# A minibinder against a YHS domain-containing protein

The binder covered a surface built mainly from two loops of a YHS domain-containing protein from Pseudomonadota. One loop offered adjacent leucine and phenylalanine side chains along with backbone hydrogen-bonding groups, and the other a tyrosine and an asparagine.

Target sequence: MPKARLLITTVMLLLFTLGNTWAAERINTLEKQGLFSYQPNGIAIRGYDTVAYFTQGKPLEGKKQFVTEWQGATWRFASQEHLDLFKSEPEKYAPQYGGYCAYGVAQSNLVKIEPDQWTIYDDKLYLNYNAKLNEEWKQDIPGFIKTGDELFESLLKTQ

Starting binder, a helical design of 86 residues: SLEEEEEEIAREVRRIMEKIDKGGGTLKEALSPDDQKKFKEWLPDDDEAEIDERIRKFKSMSKKEKQEATQELIDILQARKRYAAQ

The predicted pose of the binder on its target:
């Protein structure tokens, strides 16, 4: 367990590209920048429409014409209807933990996700790093949520 | 010293990435068992299929892109070392 926490934590250190900014963004805008690294690019959740997980039960890419700014990130949606829903109830449709990997938050890390690795539990959207961590997270959803809920806000301050 | 450890990381990454560039298209085809273990430790959250995909992508890159990717991995691992030392 300590090895996994250490190595996941190291991904966060790659956010230091030009000097003095150390705080993690509240919203996950990590996008693949090179073969090994992910960097924030200002676009929430890889540009995916987070309302679509609730209304259509699948990952859908958003479009550049249906956008809004929320919590310091640009959010994209597949339709005007989804954009309007998000603007009316952004906390309802945004993923938990800013859209960082739910497994990762429970391990004290803020890391990327894959848009097709998602779960809605108790009417809340959770995203995960890859299929392996998504399946591990599903083995004890209440436990991971309890831990993630305890850790997320402090992680934003100490990253 | 921390500087000596960071230099060793850079040397090891360059050695392994050069073997990957010249070897086969998967982790097992490109590296010895000892080097496979070391590479897996660098990417602990990836499964073997994800690692093999990174190798395939690396091998398809231009010389300049391969140099940039190698340096990117060096920077990642050196940053981990500095963070762990705090």
């Amino acid at each position: 367990m300590p090895k996994a926490r250490l190595l996941i934590t190291t991904v966060m250190l790659l956010l230091f590209t030009l000097g003095n900014t150390w705080a993690a963004e509240r919203i996950n805008t990590l996008e693949k920048q090179g073969l090994f690294s992910y960097q924030p690019n200002g676009i929430a959740i890889r540009g995916y429409d987070t309302v679509a997980y609730f209304t259509q039960g699948k990952p859908l890419e958003g479009k550049k014409q249906f956008v809004t700014e929320w919590q310091g990130a640009t959010w994209r949606f597949a339709s005007q209807e989804h954009l309007d829903l998000f603007k009316s109830e952004p906390e309802k449709y945004a993923p938990q933990y800013g859209g960082y990997c739910a497994y990762g938050v429970a391990q004290s890390n803020l890391v990327k996700i894959e848009p097709d690795q998602w779960t809605i539990y108790d009417d809340k959207l959770y995203l995960n790093y890859n299929a392996k961590l998504n399946e591990e997270w599903k083995q004890d959803i209440p436990g991971f949520i309890k831990t993630g809920d305890e850790l997320f806000e402090s992680l934003l301050k100490t990253q | 010293s921390l500087e000596e450890e960071e230099e060793e990381i850079a040397r090891e990454v360059r050695r392994i990435m050069e073997k990957i560039d010249k070897g086969g298209g998967t982790l097992k085809e490109a590296l010895s068992p000892d080097d496979q273990k070391k590479f897996k430790e660098w990417l602990p959250d990836d499964d073997e299929a994800e690692i093999d995909e990174r190798i395939r992508k690396f091998k398809s890159m231009s010389k300049k892109e391969k140099q940039e990717a190698t340096q990117e991995l060096i920077d990642i691992l050196q940053a981990r070392k500095r963070y762990a030392a705090q």

All structures here were predicted, and each outcome came from comparing computed interfaces, with nothing measured. Every variant was made from the parent, meaning the best design up to that point.

## The Leu35–Phe36 loop and the binder's outer positions

Met61 to Lys with Glu72 to Asp left the binder's predicted hold far looser than the parent's. Met61 had rested against the target's Leu35, while Glu72 had hydrogen-bonded to the target backbone from Leu35 to Ser37 and to the Ser37 side chain. The variant could not be placed with confidence. A shorter acid might not reach those groups, and lysine would put a charge beside leucine, but the two effects could not be separated.

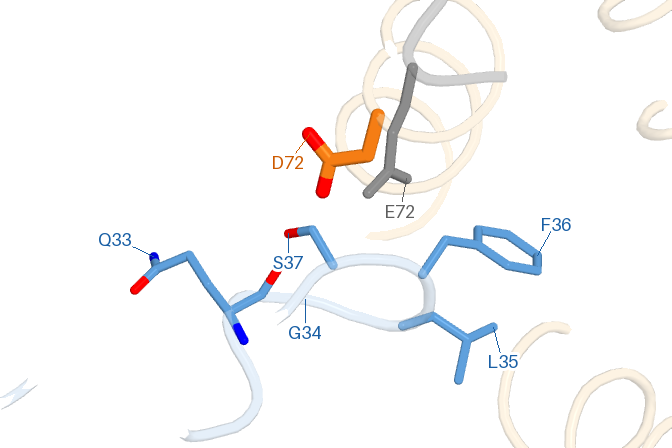
Glu72 to Asp beside target Gly34, Leu35, Phe36 and Ser37, with the old side chain gray, the new one orange and the target blue. In every panel, a dashed line is a polar contact in that particular model; only those that persist from model to model count as bonds in the text.

With Glu41 to Ala and Arg54 to Phe, the target was predicted to find the binder a much looser partner. Glu41 had no stable contact, but Arg54 had lain against the target's Phe36 and hydrogen-bonded to the Leu35 backbone. No reliable pose emerged, so I could only suspect that a rigid ring fitted poorly where a flexible, basic chain had been.

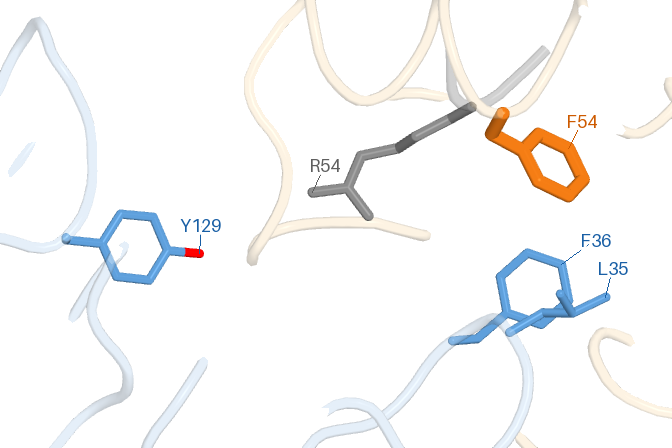
Arg54 to Phe near target Leu35, Phe36 and Tyr129.

Glu41 to Met together with Tyr83 to Trp decreased the predicted affinity. Neither position touched the target consistently before or after, so the contacts offered no explanation.

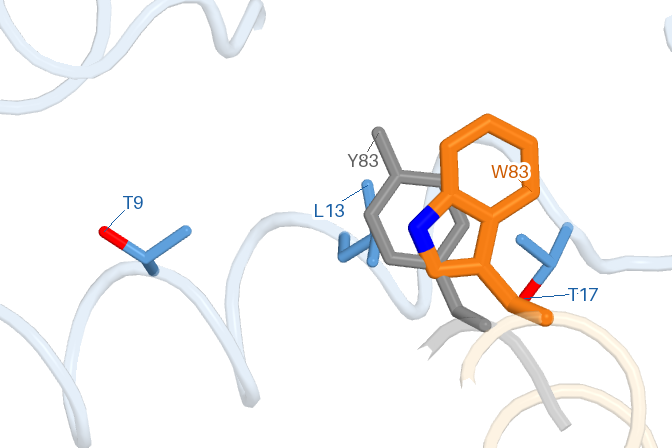
Tyr83 to Trp, with target Thr9, Leu13 and Thr17.

For Tyr83 to Phe alone, the computed effect on binding was essentially nil. The pose shifted, but neither ring settled against the target, suggesting that the hydroxyl had contributed little.

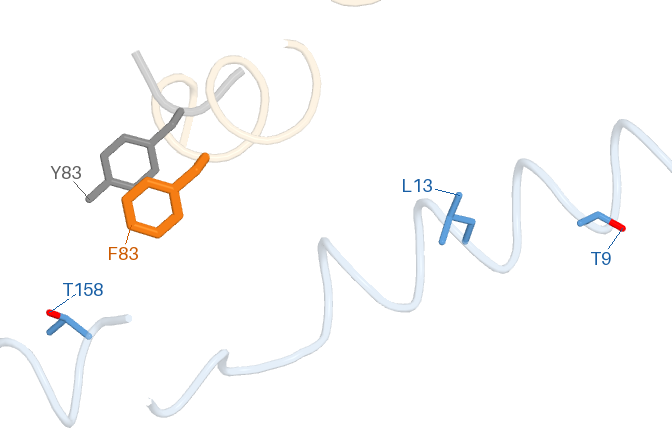
Tyr83 to Phe, with target Thr9, Leu13 and Thr158.

Ala69 to Ser and Leu73 to Tyr greatly loosened the modelled hold. In the binder's fourth helix, Ala69 had met the target's Leu35 and Leu73 its Phe36. The variant had no trustworthy pose. Adding hydroxyls and bulk to a close hydrophobic fit was a plausible cause.

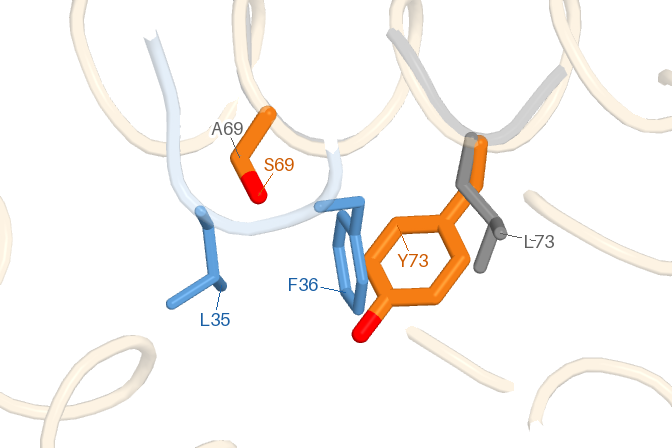
Leu73 to Tyr and Ala69 to Ser by target Leu35 and Phe36, with the variant laid onto the parent's pose.

Tyr83 to Arg made the binder a far tighter predicted partner, and this variant became the parent. Where tyrosine had found no steady contact, arginine grazed the target's Gln159. Elsewhere, the binder's Pro44 gained a backbone hydrogen bond to the target's Lys132, and Arg54 came to rest on Leu35. A long hydrogen-bond donor may have suited the polar end of the target chain better than a ring, although so light a touch hardly explained the size of the gain.

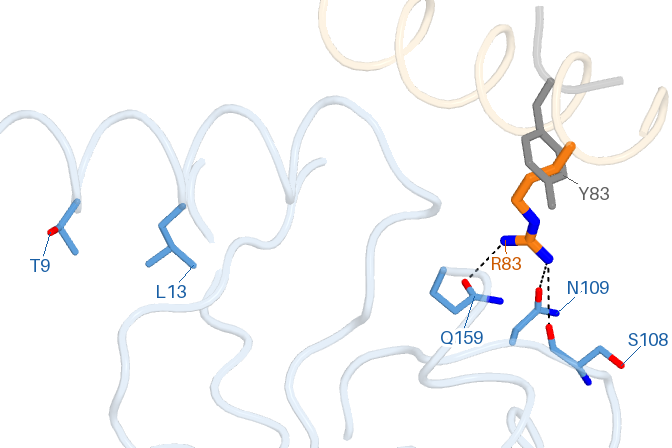
Tyr83 to Arg, with target Ser108, Asn109 and Gln159 among the residues drawn.

Pro33 to Glu combined with Arg54 to Lys increased the predicted affinity, and both were carried forward. Position 33, in the binder's second helix, stayed clear of the target. Lys54 kept the packing against Leu35 and Phe36 but gave up arginine's backbone hydrogen bond and sat near the like-charged target Lys32. The binder's Glu72 also lost its bond to the Ser37 backbone. These contacts did not account for the improvement, though they showed that arginine's hydrogen bond was dispensable here.

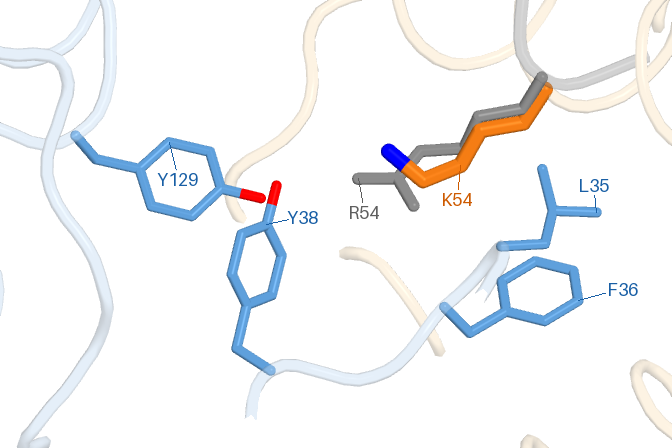
Arg54 to Lys beside target Leu35, Phe36, Tyr38 and Tyr129.

## The binder loop and helix facing Tyr129 and Asn130

The computed effect of Pro44 to Thr with Glu50 to Thr was strongly unfavorable. Pro44 had brushed the target's Lys132 in this parent, and Glu50, in the third helix, had packed against and hydrogen-bonded to its Asn130. Neither threonine held a contact, and the one at 50 was probably too short. Recovering Glu72's bond to the Ser37 backbone and moving Lys54 away from target Lys32 did not compensate.

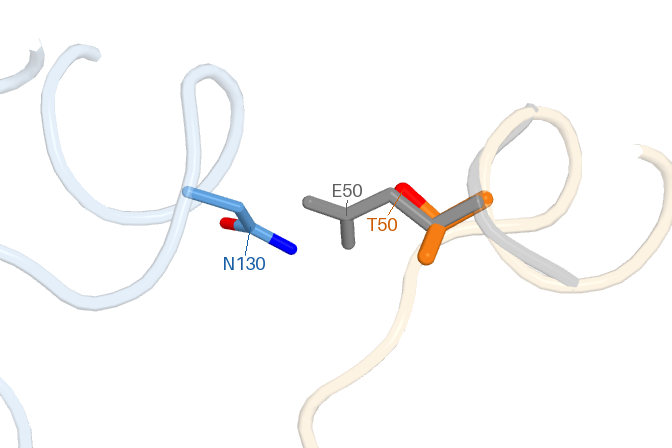
Glu50 to Thr near target Asn130, with the parent laid onto the variant's pose.

Asp45 to Glu with Asp52 to Lys tightened the predicted hold, giving a new parent. Like the aspartate, Glu45 lay against the target's Tyr129 and Leu133 and made a backbone hydrogen bond to Asn130. Position 52 engaged nothing either way. Elsewhere in the binder, Ala69 gained contact with Phe36, Glu72 regained its bond to the Ser37 backbone, and Lys54 no longer sat close to target Lys32. The gain may have come from better overall seating, with neither substitution creditable alone.

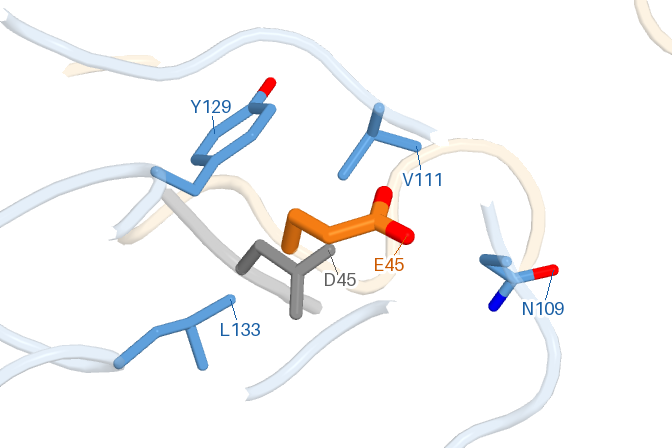
Asp45 to Glu among target Asn109, Val111, Tyr129 and Leu133.

With Asp47 to Glu and Arg82 to Glu, the target was expected to find the binder a far looser partner. Asp47 had only skimmed the target's Asn130 and Lys132, whereas Glu47 packed against Lys132. Position 82 made no lasting contact with either charge. However, the binder's Asp46 lost its packing on Tyr129 and Glu72 lost a hydrogen bond to Ser37, so the new contact seemed to come at the expense of established ones.

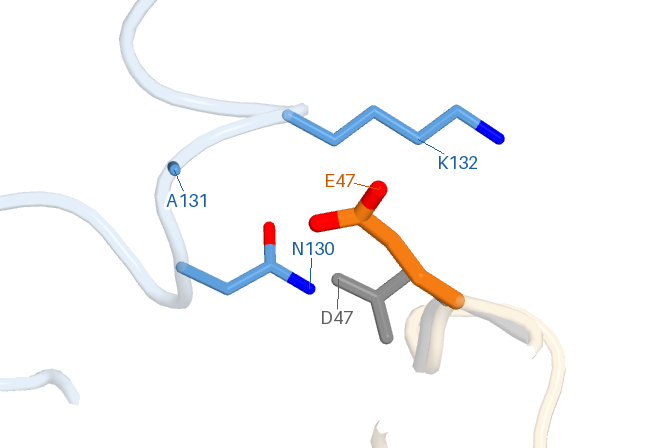
Asp47 to Glu beside target Asn130, Ala131 and Lys132.

Leu43 to Phe and Asp46 to Tyr sharply decreased the predicted affinity. Phe43 still met the target's Phe36, and Tyr46 lay against Tyr129 but lacked the aspartate's hydrogen bond. The binder's Glu50 switched from Asn130 to Tyr129, Ala69 lost Phe36, and Lys54 again approached target Lys32. The larger rings appeared to have rearranged the polar network.

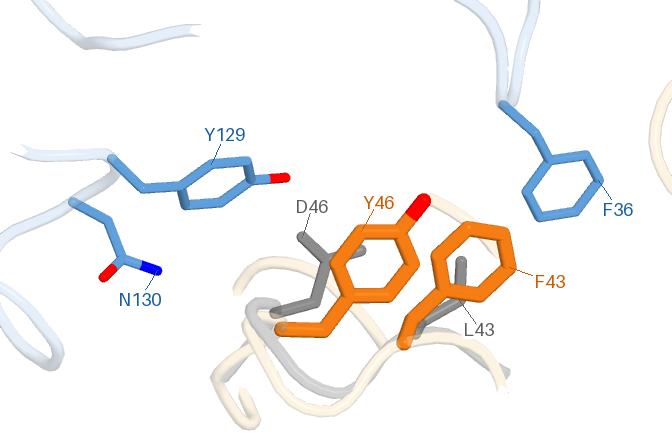
Asp46 to Tyr and Leu43 to Phe, with target Phe36, Tyr129 and Asn130.

Glu50 to His, on its own, had a strongly unfavorable computed effect on binding. Histidine only grazed the target's Asn130, losing glutamate's hydrogen bond and close packing. The binder's Asp46 also stopped packing against Tyr129, and its Lys57 came near target Lys32. This single substitution showed that position 50 mattered, probably because a flexible carboxylate could meet the asparagine amide where a ring could not.

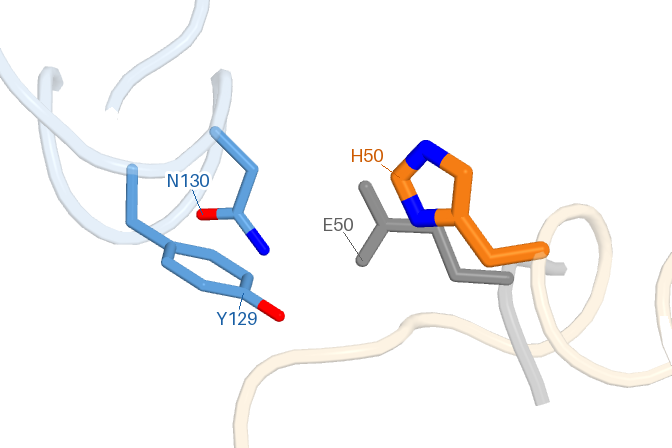
Glu50 to His beside target Tyr129 and Asn130.

Pro44 to Glu, with Glu45 returned to Asp, left the modelled hold looser. Position 45 kept its contacts, but position 44 lost its backbone hydrogen bond to the target's Lys132. Asp46's packing on Tyr129 and Glu72's bonds to Ser37 also disappeared. Proline may have held the binder loop in a useful shape, though it was never replaced alone.

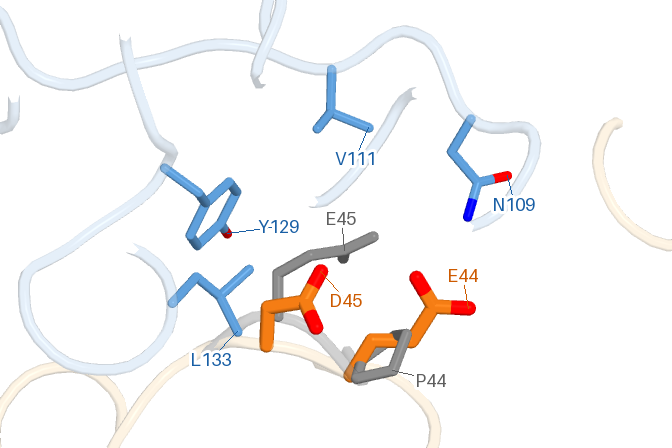
Glu45 to Asp and Pro44 to Glu, with target Asn109, Val111, Tyr129 and Leu133.

## The residues around Phe36 and Asn130

Ala69 to Leu with Leu73 to Phe made the binder a much looser predicted partner. Ala69 had fitted against the target's Leu35 and Phe36, and Leu73 against Phe36, but the variant gave no dependable pose. Both replacements were hydrophobic, so crowding was the likelier problem, and it could also have affected the earlier serine and tyrosine pair.

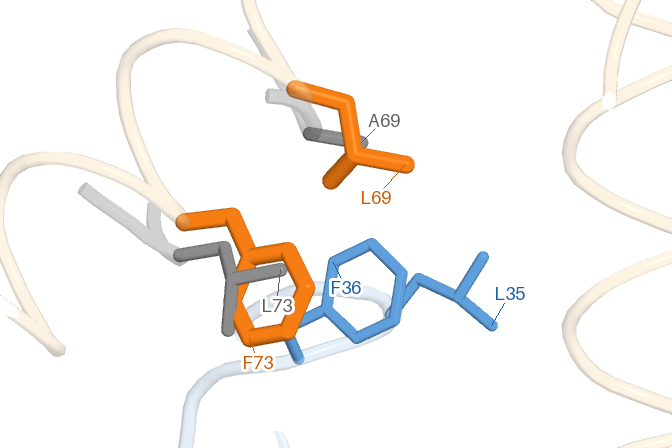
Ala69 to Leu and Leu73 to Phe beside target Leu35 and Phe36.

Phe39 to Met together with Asp46 to Ser greatly decreased the computed affinity. The binder's faint contact from position 39 to target Phe36 vanished, and Ser46 kept a hydrogen bond to Tyr129 without the packing. Glu50 no longer packed against Asn130, nor Ala69 against Phe36. Lys54 gained a bond to the Leu35 backbone but neared target Lys32. Taken with the tyrosine variant, this hinted that position 46 needed to both bond and pack.

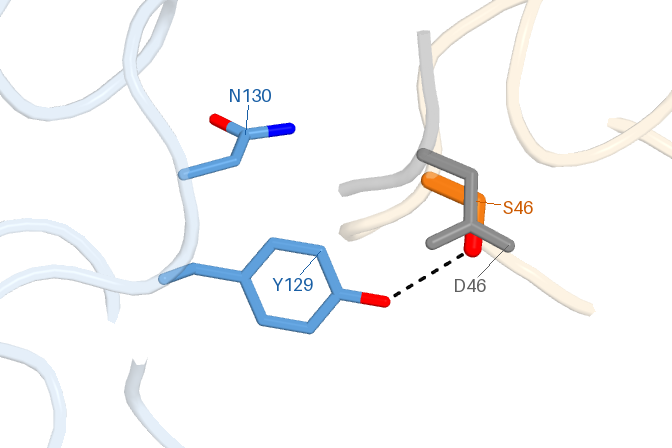
Asp46 to Ser beside target Tyr129 and Asn130.

The predicted effect of Glu72 to Pro with Ile76 to Leu was severely unfavorable. Glu72 had bonded along the target's Leu35–Ser37 stretch, and Ile76 had covered Phe36 and Ser37. No confident placement remained. Proline could not supply those side-chain bonds and would be expected to distort the helix, making it the stronger suspect.

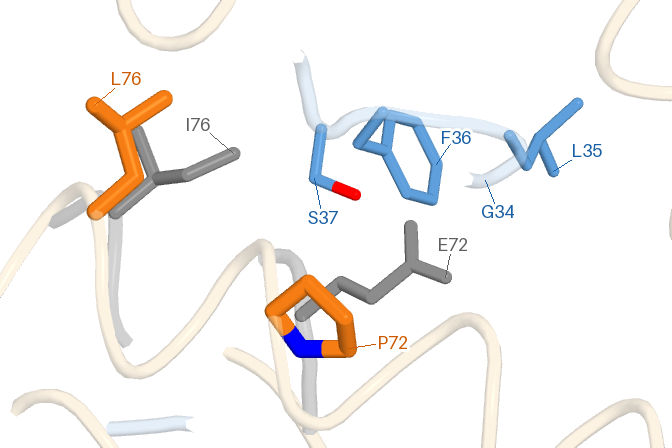
Glu72 to Pro and Ile76 to Leu by target Gly34, Leu35, Phe36 and Ser37, with the variant laid onto the parent's pose.

Met17 to Asp and Glu50 to Gln left the predicted hold far looser. Met17 had reached from the binder's first helix to the target's Phe36, a contact the short, charged aspartate lost. Gln50 retained a hydrogen bond to Asn130 but not the packing. Either loss could have been responsible.

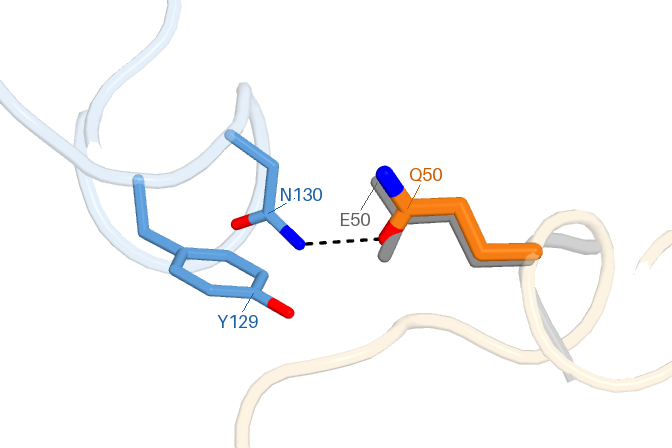
Glu50 to Gln beside target Tyr129 and Asn130.

## The whole interface

The best design carried Pro33 to Glu, Asp45 to Glu, Asp52 to Lys, Arg54 to Lys and Tyr83 to Arg. Its predicted binding was far better than the starting binder's, with a confidently modelled interface in which Arg83 lay against the target's Thr158 and Gln159 and hydrogen-bonded to the latter.

Final sequence: SLEEEEEEIAREVRRIMEKIDKGGGTLKEALSEDDQKKFKEWLPEDDEAEIKEKIRKFKSMSKKEKQEATQELIDILQARKRRAAQ

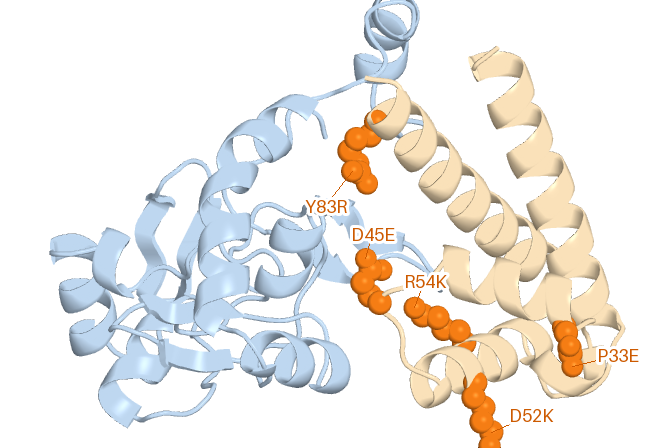
The final complex, with the target pale blue, the binder pale orange and the side chains that differ from the start as orange spheres.

The predictions favored a close hydrophobic fit around the target's Leu35 and Phe36, supplied by binder Met17, Leu43, Phe58, Met61, a small Ala69, Leu73 and Ile76, along with the flexible chains of Lys54 and Lys57. They favored glutamate at binder position 72 to bond along the Leu35–Ser37 backbone. Facing the target's Tyr129, Asn130 and Lys132, the preferred binder residues were Pro44, Glu45, Asp46 and Glu50, with arginine at 83 reaching toward Gln159.

Much of this rested on paired substitutions, and only positions 50 and 83 were tested alone. Within that limit, the predictions argued against adding bulk or polarity around Leu35 and Phe36, putting a ring at 54, replacing the loop proline, or giving up the acids at 46, 50 and 72.